Student: An isoleucine forms the very tip of the target chain, and it lies right in the binding site. The protein is an HPr family phosphocarrier from Oceanobacillus, and the binder is a nanobody.

Target: MDKIGSYKIKLNDNMHMKEVLKLHQIASNCSSNIYLYREQMIADTKNLPKLLSFFLTTSADQTFSMIIDGENAEKDHKEITSFLERDTINVLYEADYHINEDESIVI

Starting nanobody: EVQLLESGGGLVQPGGSLRLSCAASGFTFSGFAMSWVRQAPGKGPEWVSGIDGGDGSTYYADSVQGRFTISRDNSKNTLYLQMNSLRAEDTAVYYCARTLQLRGRFIYIDDGGDSRGQGTLVTVSS

Predicted starting complex, target first:
């Protein structure tokens, strides 16, 4: 069984550089792959140039999805959720999916 | 503005065939993995088939493998689904969707926005 987590996020304000770097650091330590998705753009959070470009082009009041592909240790999960509690971030909803290996899904 | 417009649905007898089309505009069509997603009455949405934005590789749910064929024409910004040997359980509204493709899987994010069309109804009934 594979796990996919999803957060729907609205920015309350523009992301500062240090916030983007912190997310990159958290993602780089995770065993999962974490992606940000907006209709015109996908960013692998482990790819810093792509992550920076994603937030540079994402303005306040826009929404995007954070997709977490795979399992994380409890410590890393807590770092992700703590990061999402920042004033710049408003989590509109979250969901977890447990799916068959390589199964395509609607989320 | 992103637009996806499905067409080609209708009423067909079991064993029959239909071809669905999806006209896309407002984005770089060739750069996106695309999927067909269906929703039968009273059921949740189900991924049916997907096609890669890069090499054009095609993928199918087990329930349609061998009966359905997805294709795209990037010069016309159009996605197609050829449906053969239709069964009653194929009855659904079919949606054309832009999808995220990860590790050979397709993920459709149904966010209520413009990442899918309004759908075309396929009814398979004797």
């Amino acid at each position: 069984m594979d796990k996919i987590g999803s957060y729907k996020i609205k920015l309350n304000d523009n992301m500062h550089m240090k916030e983007v770097l912190k997310l990159h650091q958290i993602a780089s330590n995770c065993s999962s792959n974490i992606y940000l998705y907006r209709e015109q753009m996908i960013a692998d959070t482990k790819n810093l140039p792509k992550l920076l470009s994603f937030f540079l082009t994402t303005s306040a009041d826009q929404t995007f999805s954070m997709i977490i592909d795979g399992e994380n240790a409890e410590k890393d999960h807590k770092e992700i959720t703590s990061f999402l509690e920042r004033d710049t971030i408003n989590v509109l909803y979250e969901a977890d999916y447990h799916i068959n290996e390589d199964e395509s899904i609607v989320i | 503005e992103v637009q996806l417009l499905e067409s080609g649905g209708g009423l067909v007898q079991p064993g029959g065939s239909l071809r669905l089309s999806c006209a896309a505009s407002g984005f770089t069509f060739s750069g996106f993995a695309m999927s067909w997603v269906r929703q039968a009455p009273g059921k949740g949405p189900e991924w049916v088939s997907g096609i890669d934005g890069g090499d054009g590789s095609t993928y199918y749910a087990d329930s349609v493998q061998g009966r359905f064929t997805i294709s795209r024409d990037n010069s016309k910004n159009t996605l197609y689904l050829q449906m053969n040997s239709l069964r009653a359980e194929d009855t659904a509204v079919y949606y054309c969707a832009r999808t995220l493709q990860l590790r050979g899987r397709f993920i459709y994010i149904d966010d209520g926005g413009d990442s899918r069309g309004q759908g075309t109804l396929v009814t398979v009934s004797s």

How do they meet?

Tutor: The nanobody's CDR3 pairs with the strand ending in that residue, target Ile107. Numbering runs sequentially along each chain, not by an antibody scheme. All structures and all changes in binding here are computed, not measured.

Student: Take F32M/I109V/G112D. Binder Phe32, in CDR1, grazes target Glu39 and Gln40. In CDR3, Ile109 rests on target Tyr37, Ile67 and Ile107, while Gly112 has no stable partner. What is the expected affinity change?

Tutor: A predicted increase, making this variant the current lead. Met32 has no lasting contact, Val109 keeps only target Tyr37, and Asp112 brushes target Lys8 and Thr63. Binder Val2 and Arg98 gain contact with target Gln40, but no single mutation can take the credit from this comparison.

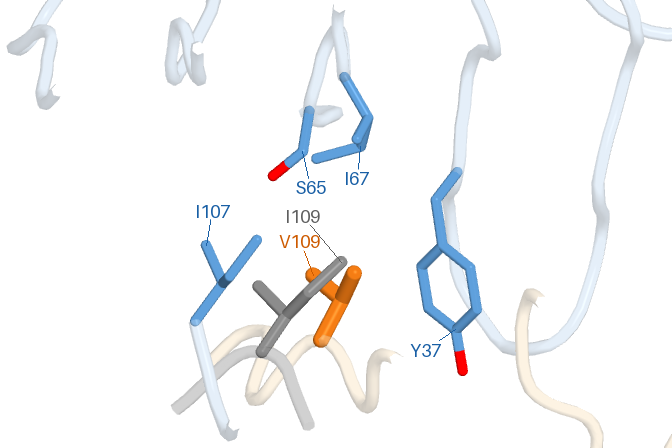
I109V near target Tyr37, Ile67 and Ile107, with the old side chain gray, the new one orange and target residues blue. Throughout, dashed lines are the polar contacts of just the one model drawn; only those that persist from model to model count as bonds in the text.

Student: Binder Ile107 lies against target Ile105 and Ile107. Would the I107V variant bind less well than the current lead?

Tutor: No, it is predicted to bind about as well, and the lead stays. Valine keeps both contacts, so the extra methyl group seems dispensable.

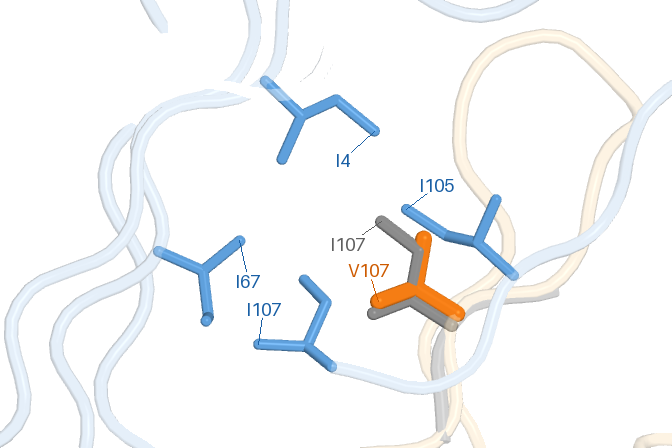
I107V beside target Ile4, Ile67, Ile105 and Ile107.

Student: In CDR3, the backbone of Phe106 hydrogen-bonds to target Ser104 and Ile105. Describe the predicted consequence of F106R.

Tutor: Decline, and a large one. The variant cannot be placed reliably on the target, so there are no contacts to interpret. Perhaps a flexible, charged chain substitutes poorly for the ring.

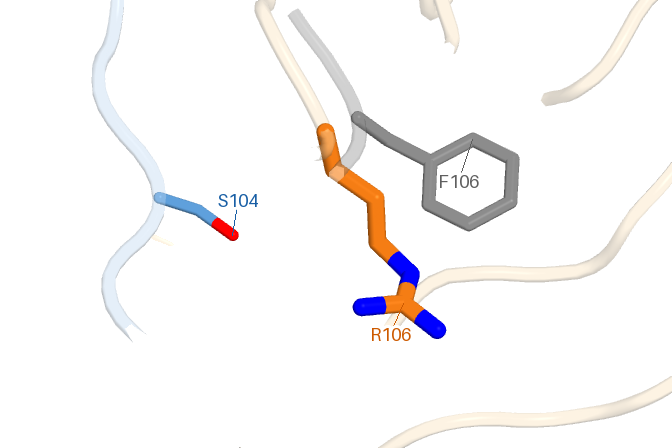
F106R with target Ser104.

Student: Binder Thr99 skims target Ile42, Val109 touches target Tyr37, and Asp110 pairs backbones with target Ile107. Does T99E/V109I/D110A still hold on as well?

Tutor: No, it is expected to hold on less well. Glu99 and Ala110 keep the old contacts and Ile109 regains target Ile67 and Ile107, while binder Arg98 loses its backbone bond to target Tyr37. The mutations can't be separated, but added contacts clearly don't guarantee a better prediction.

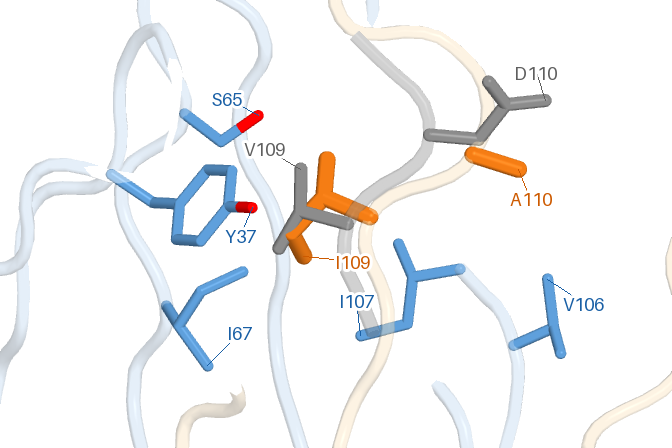
V109I and D110A among target Tyr37, Ile67, Val106 and Ile107.

Student: Binder Asp110 has only that backbone pairing. What affinity change is expected for D110K alone?

Tutor: A large predicted increase, and this becomes the current lead. Lys110 keeps the pairing, leans on target Val106 and hydrogen-bonds through its backbone to target Lys8. Its long hydrocarbon stem probably suits the valine, and a positive charge may suit the target's acidic tail.

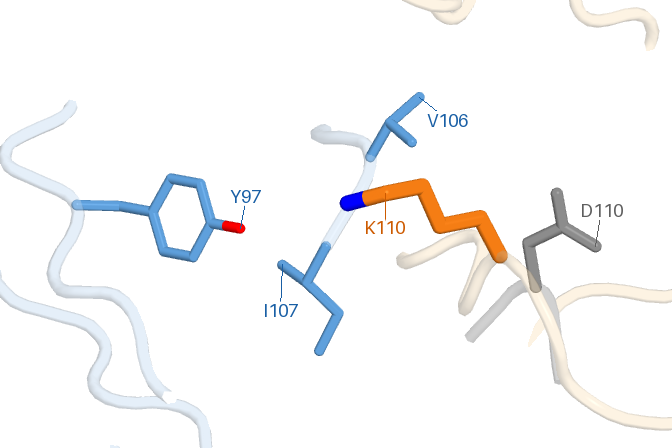
D110K beside target Tyr97, Val106 and Ile107.

Student: In this lead, binder Asp112 sits against target Tyr37, Arg38 and Glu39, bonding to that glutamate's backbone. Would D112G bind less well?

Tutor: Yes, less well by prediction. Glycine only brushes target Lys8, and binder Lys110 loses its bond to that residue. The aspartate likely anchors this part of CDR3, so it stays.

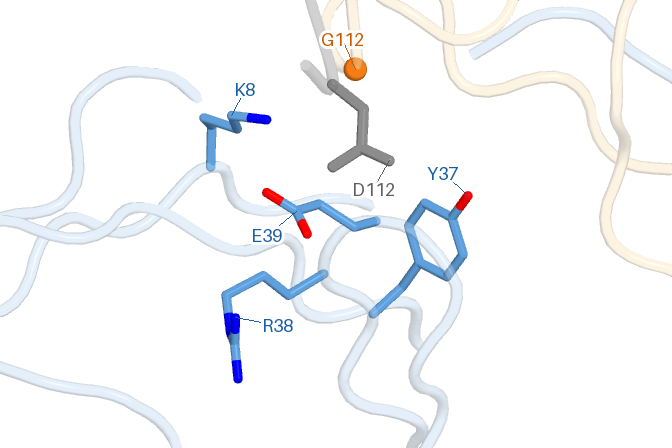
D112G with target Lys8, Tyr37, Arg38 and Glu39.

Student: Return to binder Phe106 and its backbone bonds to target Ser104 and Ile105. What word describes the modelled effect of F106T?

Tutor: Decline, a steep one. No trustworthy arrangement of the complex emerges. A small, branched side chain may not support the loop as the ring does, though that is only inference.

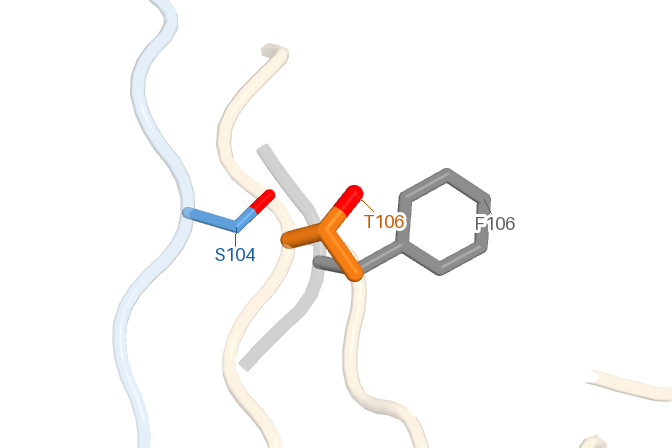
F106T next to target Ser104.

Student: With F106H at that same position, does the nanobody still hold on as well?

Tutor: Yes, about as well in the prediction, so the lead keeps Phe106. Histidine preserves the backbone bonds. Binder Arg103 gains a salt bridge to target Asp2, while binder Arg105 loses touch with target Glu103. Histidine and phenylalanine share a flat aromatic ring, which may be what counts.

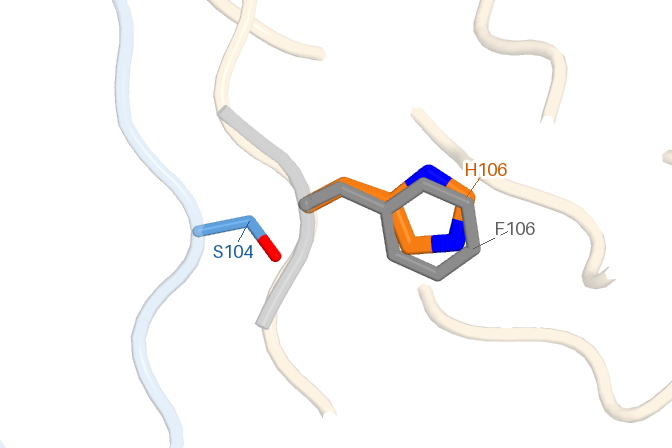
F106H alongside target Ser104.

Student: Binder Met32 now rests on target Gln40. What is the expected affinity change for M32F?

Tutor: A large computed decrease. Phenylalanine finds no stable contact, and CDR3 contacts shift: Leu100 trades target Tyr37 for Tyr35, and Arg105 loses target Ile4 and Asn100. Flexible methionine plausibly fits where a rigid ring cannot. This also isolates Met32 as useful in the current lead.

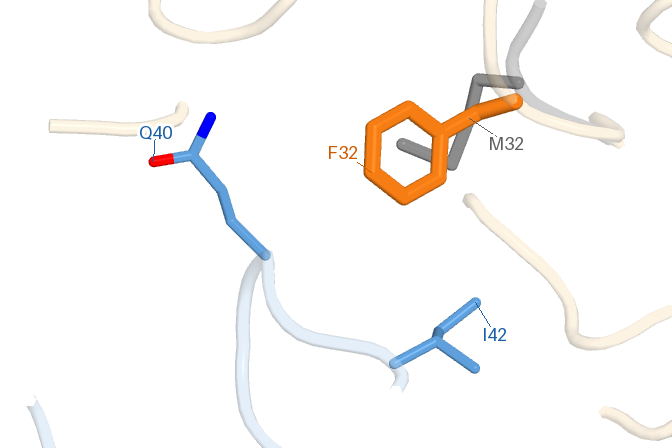
M32F near target Gln40 and Ile42, with the old binder laid onto the new pose.

Student: Binder Asp111 hydrogen-bonds to target Tyr93 and, through its backbone, to target Lys8. What is predicted for D111E?

Tutor: Decline, and a sharp one. Glu111 bonds instead to target Tyr37 and the backbone of target Glu39, while binder Asp112 loses its contact with that tyrosine. The charge is unchanged, so the longer side chain probably intrudes on its neighbour's site.

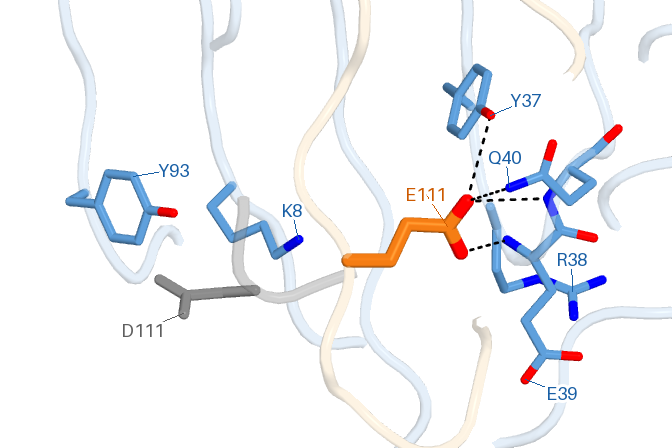
D111E among target Lys8, Tyr37, Glu39 and Tyr93.

Student: At the base of CDR3, Arg98 lies against target Gln40. Does the R98T variant hold on as well as before?

Tutor: Yes, and it is predicted to hold even better, becoming the current lead. Thr98 keeps that contact and hydrogen-bonds to target Gln40, to the backbone of target Glu39 and, through its own backbone, to target Tyr37. Binder Val2 and Phe27 also reach the glutamine. A short polar side chain seems to let this target loop settle closer.

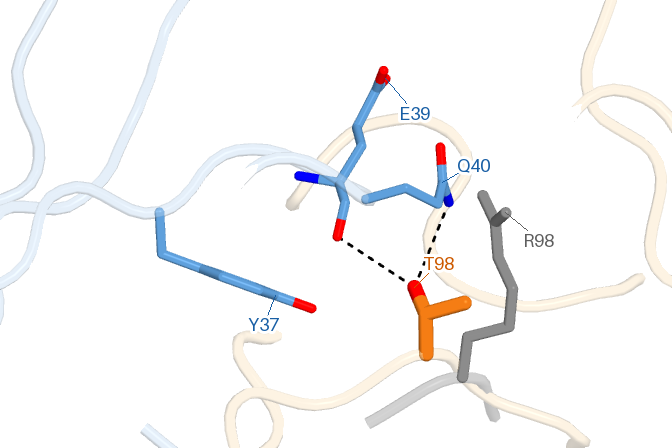
R98T with target Tyr37, Glu39 and Gln40.

Student: Binder Leu102 touches target Tyr35 and Asp69. Would L102M bind less well than the current lead?

Tutor: Yes, modelled binding is weaker. Methionine touches the same residues, but neighbouring binder Arg103 loses its salt bridge to target Asp69. Leucine's branched shape may position this stretch better.

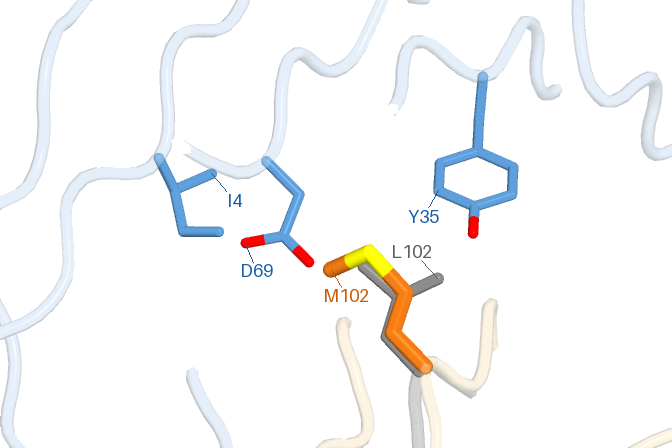
L102M near target Ile4, Tyr35 and Asp69.

Student: Binder Phe106 still makes its backbone bonds to target Ser104 and Ile105. Sum up the predicted effect of F106L.

Tutor: Decline. Those bonds survive, but binder Thr98 loses its bonds to target Tyr37 and Glu39, and binder Phe27 leaves target Gln40. The local contacts don't explain this. Still, a preference for an aromatic ring fits the arginine, threonine, histidine and leucine variants alike.

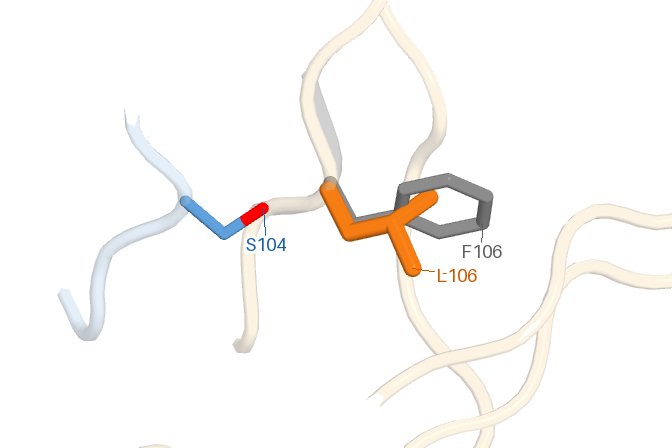
F106L beside target Ser104.

Student: The backbone of binder Asp114 bonds to target Glu39 and Gln40, with its negative charge close to that glutamate's. Does D114L still hold on as well?

Tutor: No, its computed hold is weaker. Leucine removes the like-charge pairing and rests on target Glu39, but only the backbone bond to target Gln40 remains. Binder Arg103 also loses its bridge to target Asp69. Those losses may outweigh any relief from repulsion.

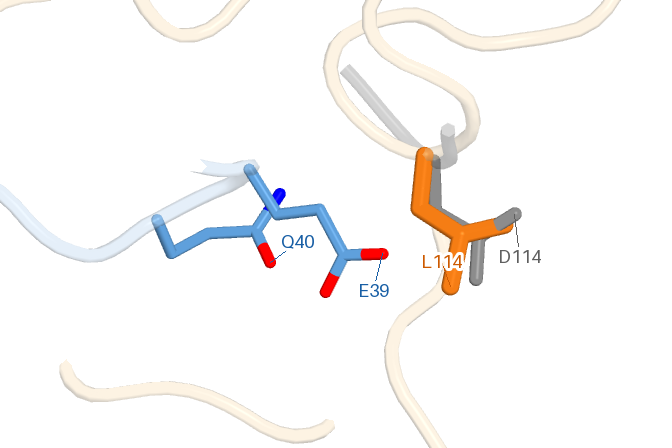
D114L with target Glu39 and Gln40.

Student: Binder Thr99 grazes target Tyr37, and Leu102 contacts target Tyr35 and Asp69. Binder Tyr108 covers target Val106 and pairs backbones with target Ile105 and Ile107. What affinity change is expected for T99M/L102M/Y108L?

Tutor: A large predicted decrease, with no dependable structure to inspect. L102M is unfavourable alone, and losing a ring in the paired strand might add to that, but neither Y108L nor T99M is isolated.

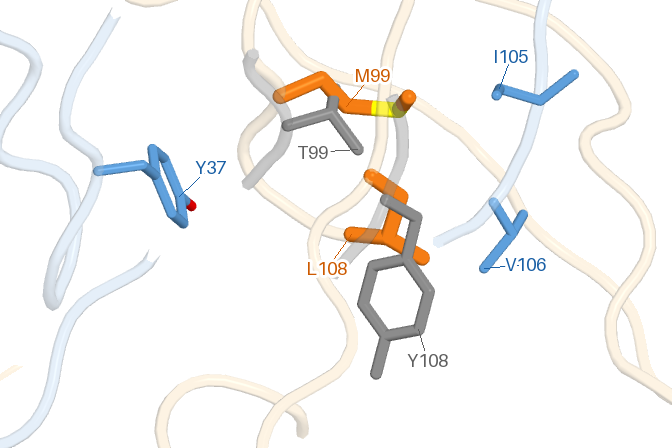
Y108L and T99M near target Tyr37, Ile105 and Val106.

Student: Now consider T99S/V109I/K110A. Binder Thr99 brushes target Tyr37, Val109 meets target Tyr37 and Ile107, and Lys110 leans on target Val106 while pairing with target Ile107. Would it bind less well?

Tutor: Yes, less well according to the prediction. Ser99 still brushes the tyrosine, Ile109 adds target Ile67, and Ala110 keeps the pairing but loses target Val106. Binder Ile107 also loses target Ile67. Removing the lysine is a plausible cause, though the mutations come together.

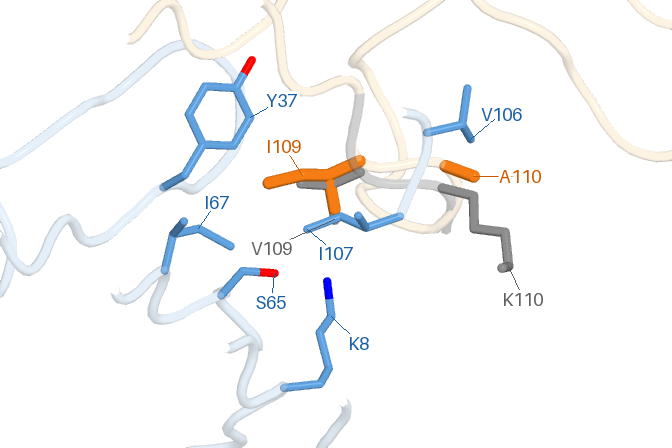
V109I and K110A among target Tyr37, Ile67, Val106 and Ile107.

Student: Which design ranks highest overall?

Tutor: The one carrying F32M/R98T/I109V/D110K/G112D, which has a confidently modelled interface and is predicted to bind far better than the start.

Its sequence: EVQLLESGGGLVQPGGSLRLSCAASGFTFSGMAMSWVRQAPGKGPEWVSGIDGGDGSTYYADSVQGRFTISRDNSKNTLYLQMNSLRAEDTAVYYCATTLQLRGRFIYVKDDGDSRGQGTLVTVSS

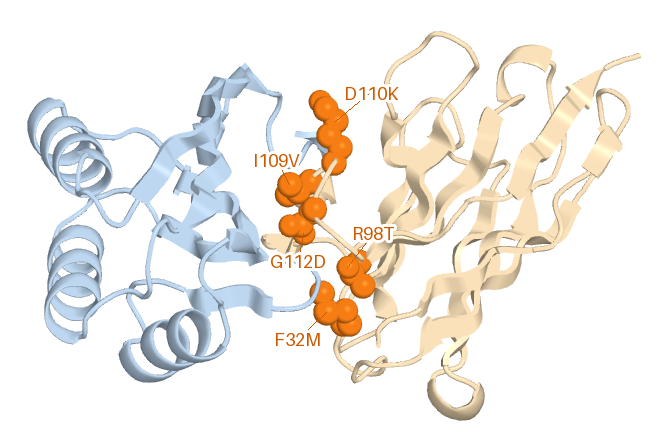
The whole final complex, with the target pale blue, the binder pale orange and side chains that differ from the start as orange spheres.

Student: So what does this target want from a binder?

Tutor: The predictions favor a CDR3 strand, binder positions 106 to 110, paired with target Ile105 through Ile107. Along it they favor an aromatic ring at 106, isoleucine or valine at 107, and lysine at 110 beside target Val106. Binder Tyr108 and Val109 supply hydrophobic contact, though neither is varied alone. Nearby, leucine suits binder position 102, and binder Arg103 and Arg105 meet the target's aspartates.

Around target Tyr37 to Gln40, they favor a close fit from the binder: flexible methionine at 32, small hydrogen-bonding threonine at 98, and aspartates at 112 and 114, with Asp111 facing target Lys8. They argue against the non-aromatic replacements at 106, phenylalanine at 32, aspartate at 110, a longer acid at 111, glycine at 112 and leucine at 114.